The target is a bacterial DUF4160 domain-containing protein: MPTVLNVFGYRFFFYSNDHDPPHIHVEKGNATAKFLLRPIELVKSKGFGAKDLKEIRKFIELYQLTLERSWNEYFDNK

The starting binder is a nanobody (VHH) of 124 residues: EVQLVESGGGLVRAGGSLRLSCAASLRTSNYGNLVMGWFRQDPGKEREFVAAINIGIDVSSYPDSVKGRFTISKDNARNAVYLQMNNLKPEDTAVYYCAVHLIPLLTGKNGDYWGQGTQVTVSS

Folding the sequences together gives this model.
């Protein structure tokens, strides 16, 4: 379960056996969420409020190239 | 080790403008990704995201509360960013913190770095 980024209190990571399309998981404290990367879209959330989810989306936009590259590198190492 | 120096805060009347500055003591050639930005906080409340820019790809982001009024810009030569705040409102009153997130190219960890904060007060 590799961590891709720790940024401004959020941990961004993915699971080794996830489905296409590319996505990222986010956690802070006990809260969790899953976003698609192409396009950026919330899939599910637990514990985050609407303000938090908007902020997380803004951070995914800022780091999108890094997140996509990390996804491709992980799944291309087969 | 990153040191952040903020400046430009102060007292201004509603409708006025301020420009905040943040300089980071770091070398950009040693980092794979550099995001600089601003958060603000009232006492007893959580920090609120205000603006950020990814230096390497020149992408900026703002929450709806400041979009159209605040503009972040960069000075790559100084590893510095500026926050132009226009049409200020009393609800913009807060301590503004510069923040940096970086991913080192060679060694070290990605991580957040925070300034000490600069007070902005908007009087009605």
């Amino acid at each position: 379960m590799p961590t891709v980024l720790n940024v401004f209190g959020y941990r961004f990571f993915f699971y080794s056996n996830d489905h296409d399309p590319p996505h990222i998981h986010v956690e802070k404290g006990n809260a969790t969420a899953k976003f698609l990367l192409r396009p950026i879209e919330l899939v599910k959330s637990k514990g985050f409020g609407a303000k938090d989810l908007k902020e997380i989306r803004k951070f995914i936009e800022l780091y999108q190239l890094t997140l996509e590259r990390s996804w491709n590198e992980y799944f291309d190492n087969k | 080790e990153v040191q952040l120096v903020e400046s430009g805060g102060g007292l201004v009347r509603a409708g006025g403008s301020l420009r905040l500055s943040c300089a980071a003591s770091l070398r950009t050639s040693n980092y794979g990704n550099l995001v600089m930005g601003w958060f603000r906080q009232d006492p007893g409340k959580e920090r609120e995201f205000v603006a950020a820019i990814n230096i390497g790809i020149d992408v900026s982001s703002y929450p709806d509360s400041v979009k159209g009024r605040f503009t972040i810009s960069k000075d790559n030569a100084r590893n510095a960013v500026y926050l132009q705040m226009n049409n200020l409102k009393p609800e913009d009153t807060a301590v503004y913190y510069c923040a940096v997130h970086l991913i080192p190219l060679l060694t070290g960890k990605n991580g957040d770095y925070w300034g000490q904060g600069t007070q902005v007060t908007v009087s009605s």

The site has two parts. One is a strand of the target, Leu5, Asn6 and Val7, which runs into a loop at Phe8 and Gly9. The other is a helical surface where Phe59, Leu62, Tyr63 and Leu65 lie beside the charged Glu55 and Lys58. The nanobody meets the strand with CDR3, the helical surface with CDR1 and CDR2, and both parts with framework residues. Numbering runs sequentially along each chain, without an antibody scheme.

All structures and outcomes here come from prediction, and no affinity has been measured. Each mutant is built on the best design so far, the incumbent, and compared with it. Mutations are always in the binder.

We begin with glycine 56 to asparagine and serine 61 to valine in CDR2, together with lysine 109 to glutamate in CDR3. Computed binding goes up, and this mutant becomes the incumbent. Positions 56 and 109 make no lasting contact with the target before or after. Ser61 rests against the target's Leu62, whereas Val61 reaches both Leu62 and Lys58. That suggests a better nonpolar fit, although a triple mutant cannot assign the credit.

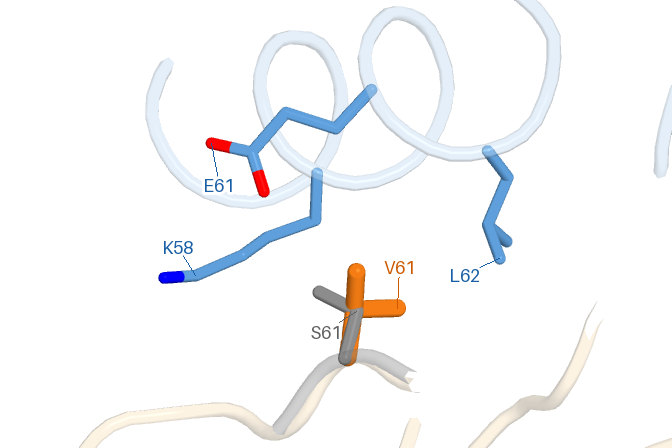
Serine 61 to valine beside the target's Lys58, Glu61 and Leu62, with the old side chain gray, the new one orange and target residues blue. Throughout, dashed lines are the polar contacts of just the one model drawn; the text goes by what most predictions agree on, which may be fewer bonds.

Changing valine 61 to serine, on its own, gives a mutant that is less likely to bind, by the model. Serine keeps the contact with the target's Leu62 but gives up Lys58. This reversion isolates a contribution from valine, whose methyl groups probably cover the leucine and the hydrocarbon stem of the lysine better than a hydroxyl can. Val61 stays.

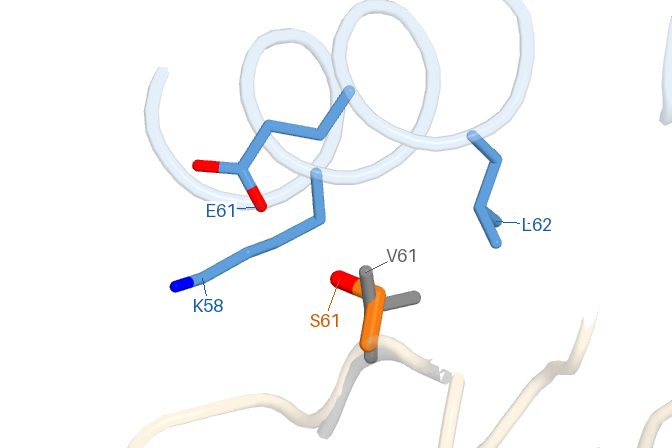
Valine 61 to serine, with the target's Lys58, Glu61 and Leu62.

With isoleucine 103 to arginine in CDR3, computed binding goes down. Ile103 lies against the target's Leu5, but with arginine the model cannot place the binder reliably, so there are no new contacts to read. A long, charged side chain is plausibly a poor substitute for a compact one next to leucine. The incumbent keeps isoleucine.

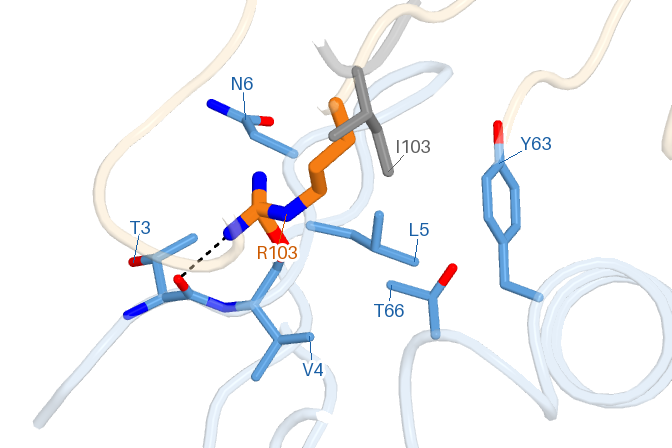
Isoleucine 103 to arginine near the target's Thr3 to Asn6, Tyr63 and Thr66.

The next mutant combines alanine 99 to tyrosine, valine 100 to alanine and asparagine 110 to leucine, all in CDR3. The model rates it less likely to bind, and it is set aside. The binder docks differently. Position 99 trades contact with the target's Phe8 for a hydrogen bond to Tyr63, and position 100 loses its faint touch on Phe8. Asn110 contacts the target's Leu5 and bonds to the Asn6 backbone, while Leu110 sits against Thr66 instead. Some nonpolar contacts appear elsewhere, but the salt bridge from binder Asp64 to target Lys54 disappears. Tyrosine may be too large for the place alanine fills, though no single mutation can be blamed.

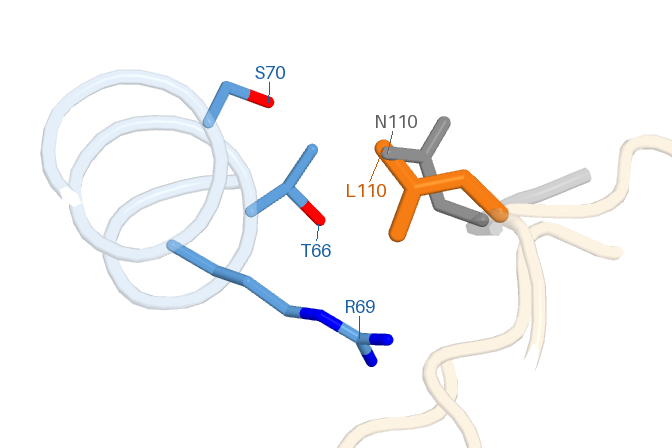
Asparagine 110 to leucine near the target's Thr66, Arg69 and Ser70, with the old binder laid onto the new pose.

Aspartate 58 to glycine, in CDR2, raises computed binding and is carried forward. Neither residue has a persistent contact with the target, and the neighbouring binder residue Ile57 actually loses its hold on the target's Leu65. The contacts do not explain the gain. Glycine removes a charge and allows more backbone conformations, and either might help the loop settle.

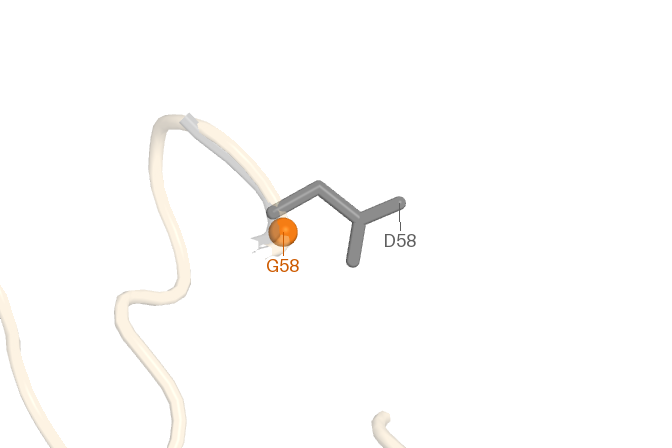
Aspartate 58 to glycine, with no target residue near enough to draw.

Now take isoleucine 103 to leucine. Computed binding falls sharply, so Ile103 remains. Leucine fails to maintain the contact with the target's Leu5, and binder Asn110 loses a hydrogen bond to the backbone of target Val4. Leucine is just as large and about as hydrophobic as isoleucine, but it branches one carbon farther from the backbone. Taken with the arginine result, this suggests that the position depends on isoleucine's particular shape.

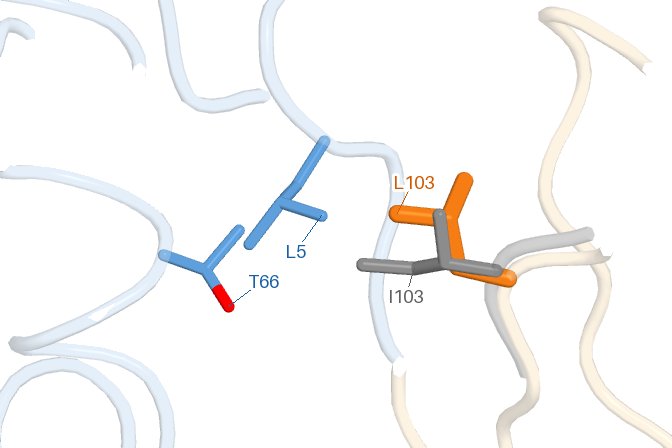
Isoleucine 103 to leucine, with the target's Leu5 and Thr66.

In CDR1, asparagine 33 to histidine makes the binder less likely to bind, by the model. In the incumbent, Asn33 only grazes the target's Tyr63 and Thr66. Histidine settles against Tyr63 and forms a hydrogen bond to Thr66, which looks like progress and leaves the decline unexplained. Added contacts need not mean a better design, and the asparagine is retained.

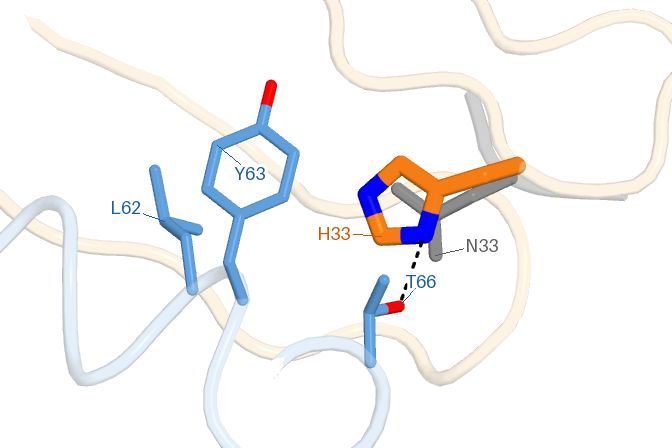
Asparagine 33 to histidine beside the target's Leu62, Tyr63 and Thr66.

Consider asparagine 33 to lysine and valine 35 to glutamate in CDR1, with asparagine 54 to glutamine in CDR2. This mutant is far less likely to bind, by the model, and is discarded. No dependable complex emerges. In the incumbent, Val35 lies against the target's Tyr63, with Asn33 at the edge of that ring, and Asn54 bonds to the backbone of target Leu62. Charges beside a largely nonpolar patch could be costly, as could lengthening a side chain that already reaches its partner. These effects cannot be separated here.

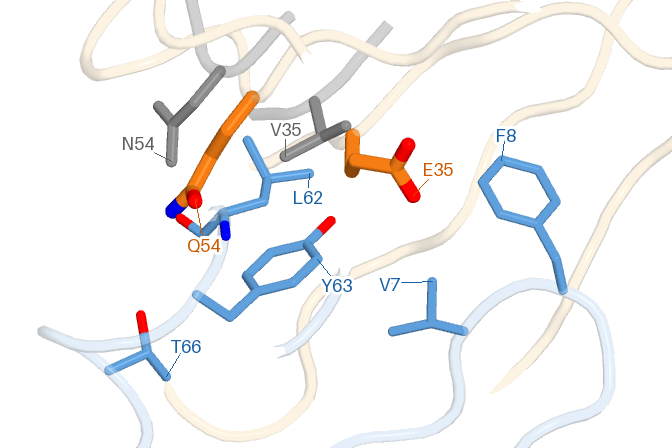
Valine 35 to glutamate and asparagine 54 to glutamine, with the target's Val7, Phe8, Leu62, Tyr63 and Thr66.

For valine 100 to isoleucine, in CDR3, computed binding goes down and the incumbent stands. Both side chains merely brush the target's Phe8, so the extra carbon adds nothing to the interface. Binder Asn110 again loses its bond to the backbone of target Val4. A small disturbance of the loop is possible, but the contacts offer no firm explanation.

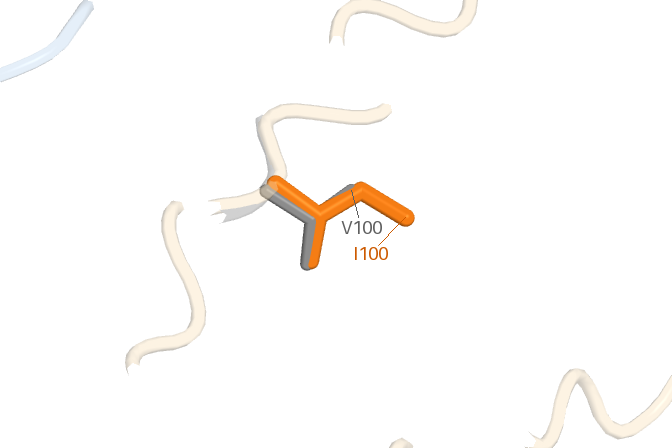
Valine 100 to isoleucine, with no target residue close enough to appear.

Isoleucine 53 to threonine in CDR2 comes together with asparagine 110 to methionine and aspartate 112 to tyrosine in CDR3. Computed binding drops steeply, and none of these is kept. The model finds no convincing placement for the mutant. Ile53 has only a marginal contact with the target's Leu62, but the CDR3 residues do more: Asn110 bonds to the target backbone at Val4 and Asn6 and touches Leu5, while Asp112 lies against Val7 and Phe8 and bonds to the Phe8 backbone. Replacing short polar residues with bulky ones may upset this close approach, though the culprit is unknown.

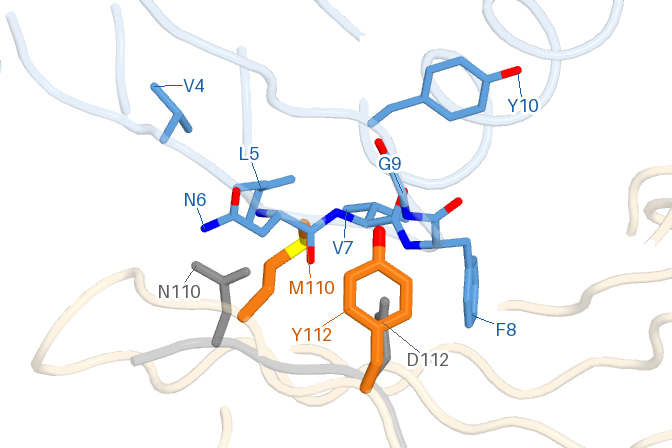
Aspartate 112 to tyrosine and asparagine 110 to methionine along the target's Val4 to Tyr10, with the mutant laid onto the earlier design's pose.

Isoleucine 53 to arginine, alone, leaves computed binding about level, and the incumbent is unchanged. Arginine skims the target's Leu62 much as isoleucine does. Binder Ile57 regains the target's Leu65, while binder Asn110 lets go of target Val4 and Leu5. Tolerance of so different a side chain suggests that position 53 has little direct role at the interface.

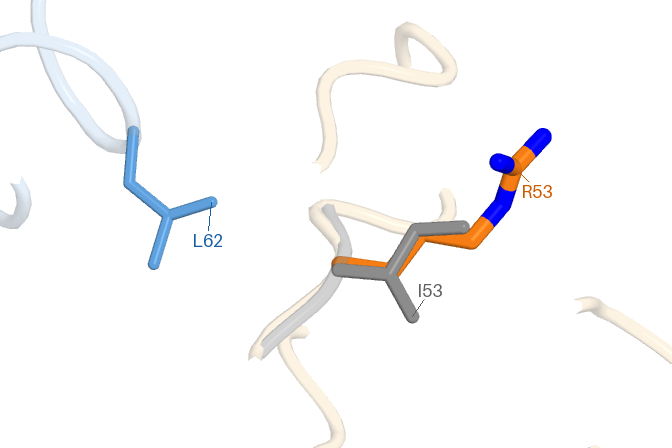
Isoleucine 53 to arginine near the target's Leu62.

Next come isoleucine 53 to tyrosine and serine 60 to threonine in CDR2, with leucine 102 to isoleucine in CDR3. By the model, the result is more likely to bind, and it takes over as incumbent. Tyr53 is still only at the fringe of the target's Leu62, and positions 60 and 102 stay off the target. The differences appear elsewhere, as the binder's Val35, Ala52 and Asn54 all close in on Leu62. Meanwhile binder Asn110 loses its contacts with the target strand, which are evidently dispensable here. Better enclosure of Leu62 may account for the gain, which belongs to the mutations as a group.

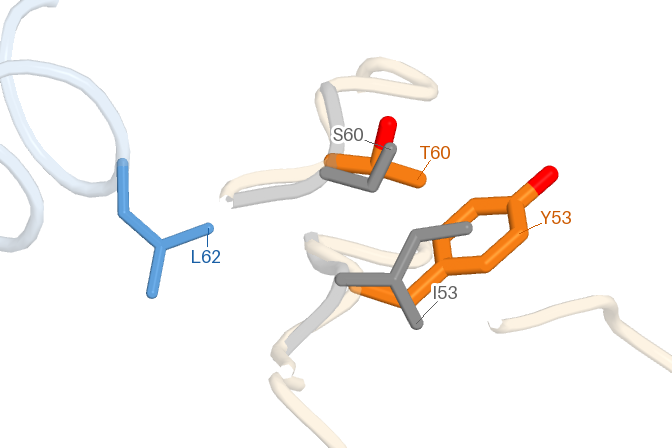
Isoleucine 53 to tyrosine and serine 60 to threonine, with the target's Leu62.

With alanine 52 to phenylalanine in CDR2, plus histidine 101 to tyrosine and isoleucine 103 to methionine in CDR3, computed binding goes down a long way. The mutant is dropped. It sits differently on the target, with Phe52 touching Phe8 as well as Leu62. His101 links both parts of the site, contacting the target's Val7, Phe8 and Tyr63 and hydrogen bonding to Tyr63 and the Asn6 backbone. Tyr101 retains the Tyr63 contact and bonds to Thr66, but abandons the strand. Met103 likewise leaves the target's Leu5 for Leu65, Thr66 and Arg69. The salt bridge from binder Glu48 to target Lys51 also goes. The new helical contacts apparently cannot make up for what is lost.

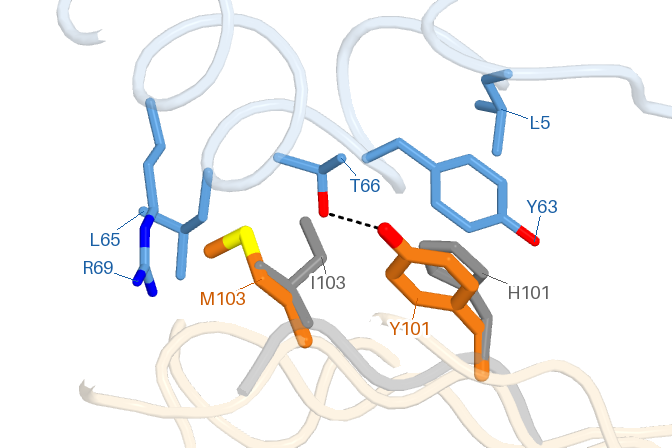
Histidine 101 to tyrosine and isoleucine 103 to methionine among the target's Leu5, Tyr63, Leu65, Thr66 and Arg69, with the old binder laid onto the new pose.

Another mutant joins asparagine 33 to tyrosine in CDR1 with alanine 52 to lysine and isoleucine 57 to tyrosine in CDR2. It is much less likely to bind, by the model, and goes no further. Its position on the target is too uncertain to interpret. In the incumbent, Ala52 fits against the target's Leu62, while Asn33 and Ile57 lightly touch the helical surface. Every replacement is larger, and lysine brings a charge toward the leucine, so crowding or charge burial could be responsible.

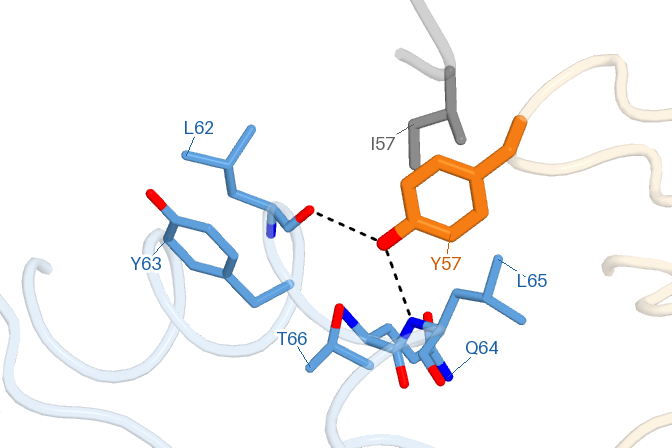
Isoleucine 57 to tyrosine beside the target's Leu62 to Thr66.

Tyrosine 53 to valine in CDR2, combined with histidine 101 to phenylalanine and aspartate 112 to valine in CDR3, brings a large fall in computed binding. The incumbent holds. Again the model offers no trustworthy arrangement. Tyr53 has little direct contact to lose, but His101 and Asp112 both hydrogen bond to the target, and the side chains of phenylalanine and valine cannot form such bonds. Loss of polar anchoring around the target's Asn6, Phe8 and Tyr63 is a reasonable inference, although neither CDR3 mutation is tested alone.

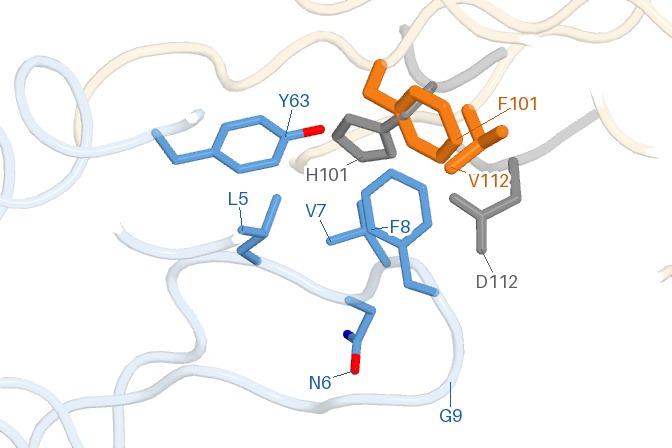
Histidine 101 to phenylalanine and aspartate 112 to valine, with the target's Leu5 to Gly9 and Tyr63.

After isoleucine 57 to threonine, in CDR2, the binder is more likely to bind, by the model, and we have a new incumbent. Ile57 makes only glancing contact with the target's Leu62 and Leu65, whereas Thr57 rests properly against Leu65. Threonine keeps the branch near the backbone but is smaller and partly polar. That may suit the rim of the site, with a methyl group available for the leucine and a hydroxyl for water.

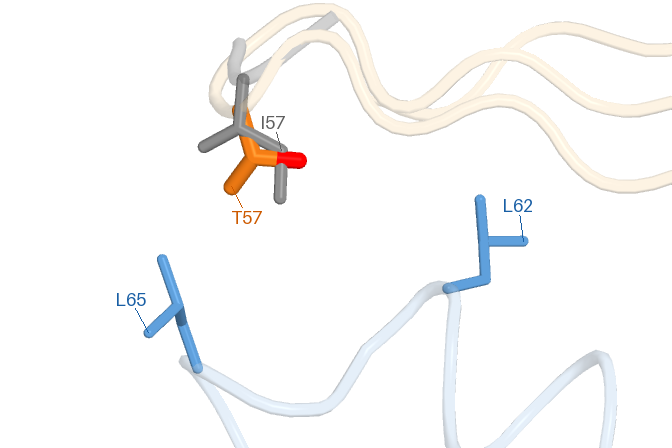
Isoleucine 57 to threonine, with the target's Leu62 and Leu65.

Leucine 106 to glycine, in CDR3, makes no real difference to computed binding. Neither residue engages the target consistently, which probably explains why a whole side chain can go without consequence. The incumbent keeps Leu106.

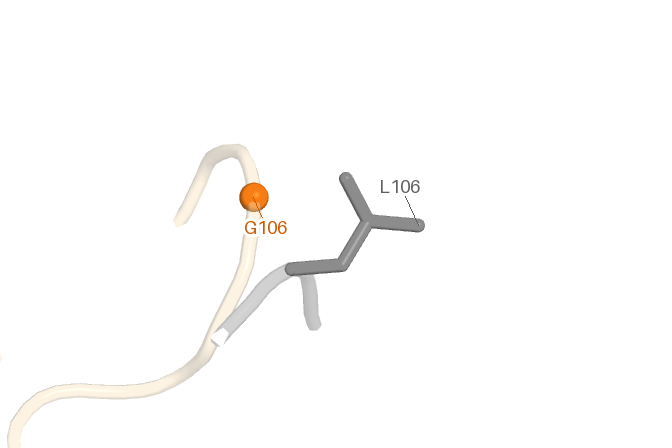
Leucine 106 to glycine, with no target residue within drawing range.

The best design is therefore the Thr57 mutant, which also carries Tyr53, Asn56, Gly58, Thr60, Val61, Ile102 and Glu109. Its predicted interface is confident, and by the model it is far more likely to bind than the starting nanobody.

Its sequence is: EVQLVESGGGLVRAGGSLRLSCAASLRTSNYGNLVMGWFRQDPGKEREFVAAYNINTGVTVYPDSVKGRFTISKDNARNAVYLQMNNLKPEDTAVYYCAVHIIPLLTGENGDYWGQGTQVTVSS

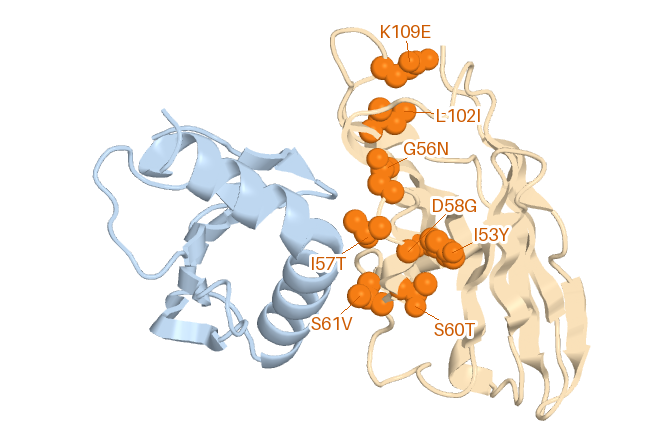
The whole final complex, with the target pale blue, the binder pale orange and side chains that differ from the start as orange spheres.

What does this target want from a binder? The predictions favor one that holds the strand and the helical surface together. The target's Phe8 is surrounded by the binder's Phe39, Ala99, His101, Asp112 and Trp114, with Phe39 and Phe49 also covering target Phe59. Along the strand, the favored designs keep isoleucine at 103 against target Leu5, histidine at 101 bridging the Asn6 backbone and Tyr63, and aspartate at 112 bonded to the Phe8 backbone.

On the helical side, the predictions favor small side chains around the target's Leu62: the binder's Val35, Ala52, Val59 and Val61, with Asn54 bonding to its backbone. Single mutations support valine over serine at binder position 61, threonine over isoleucine at 57 and glycine over aspartate at 58. Positions 53 and 106 show some tolerance.

The predictions argue against replacing Ile103, even with leucine, and against enlarging Asn33 or Val100. With less certainty, because the evidence comes from combined mutations, they also disfavor bulk at binder positions 52 and 99, new charges beside the target's Leu62 and Tyr63, and loss of the short polar side chains at binder positions 101 and 112.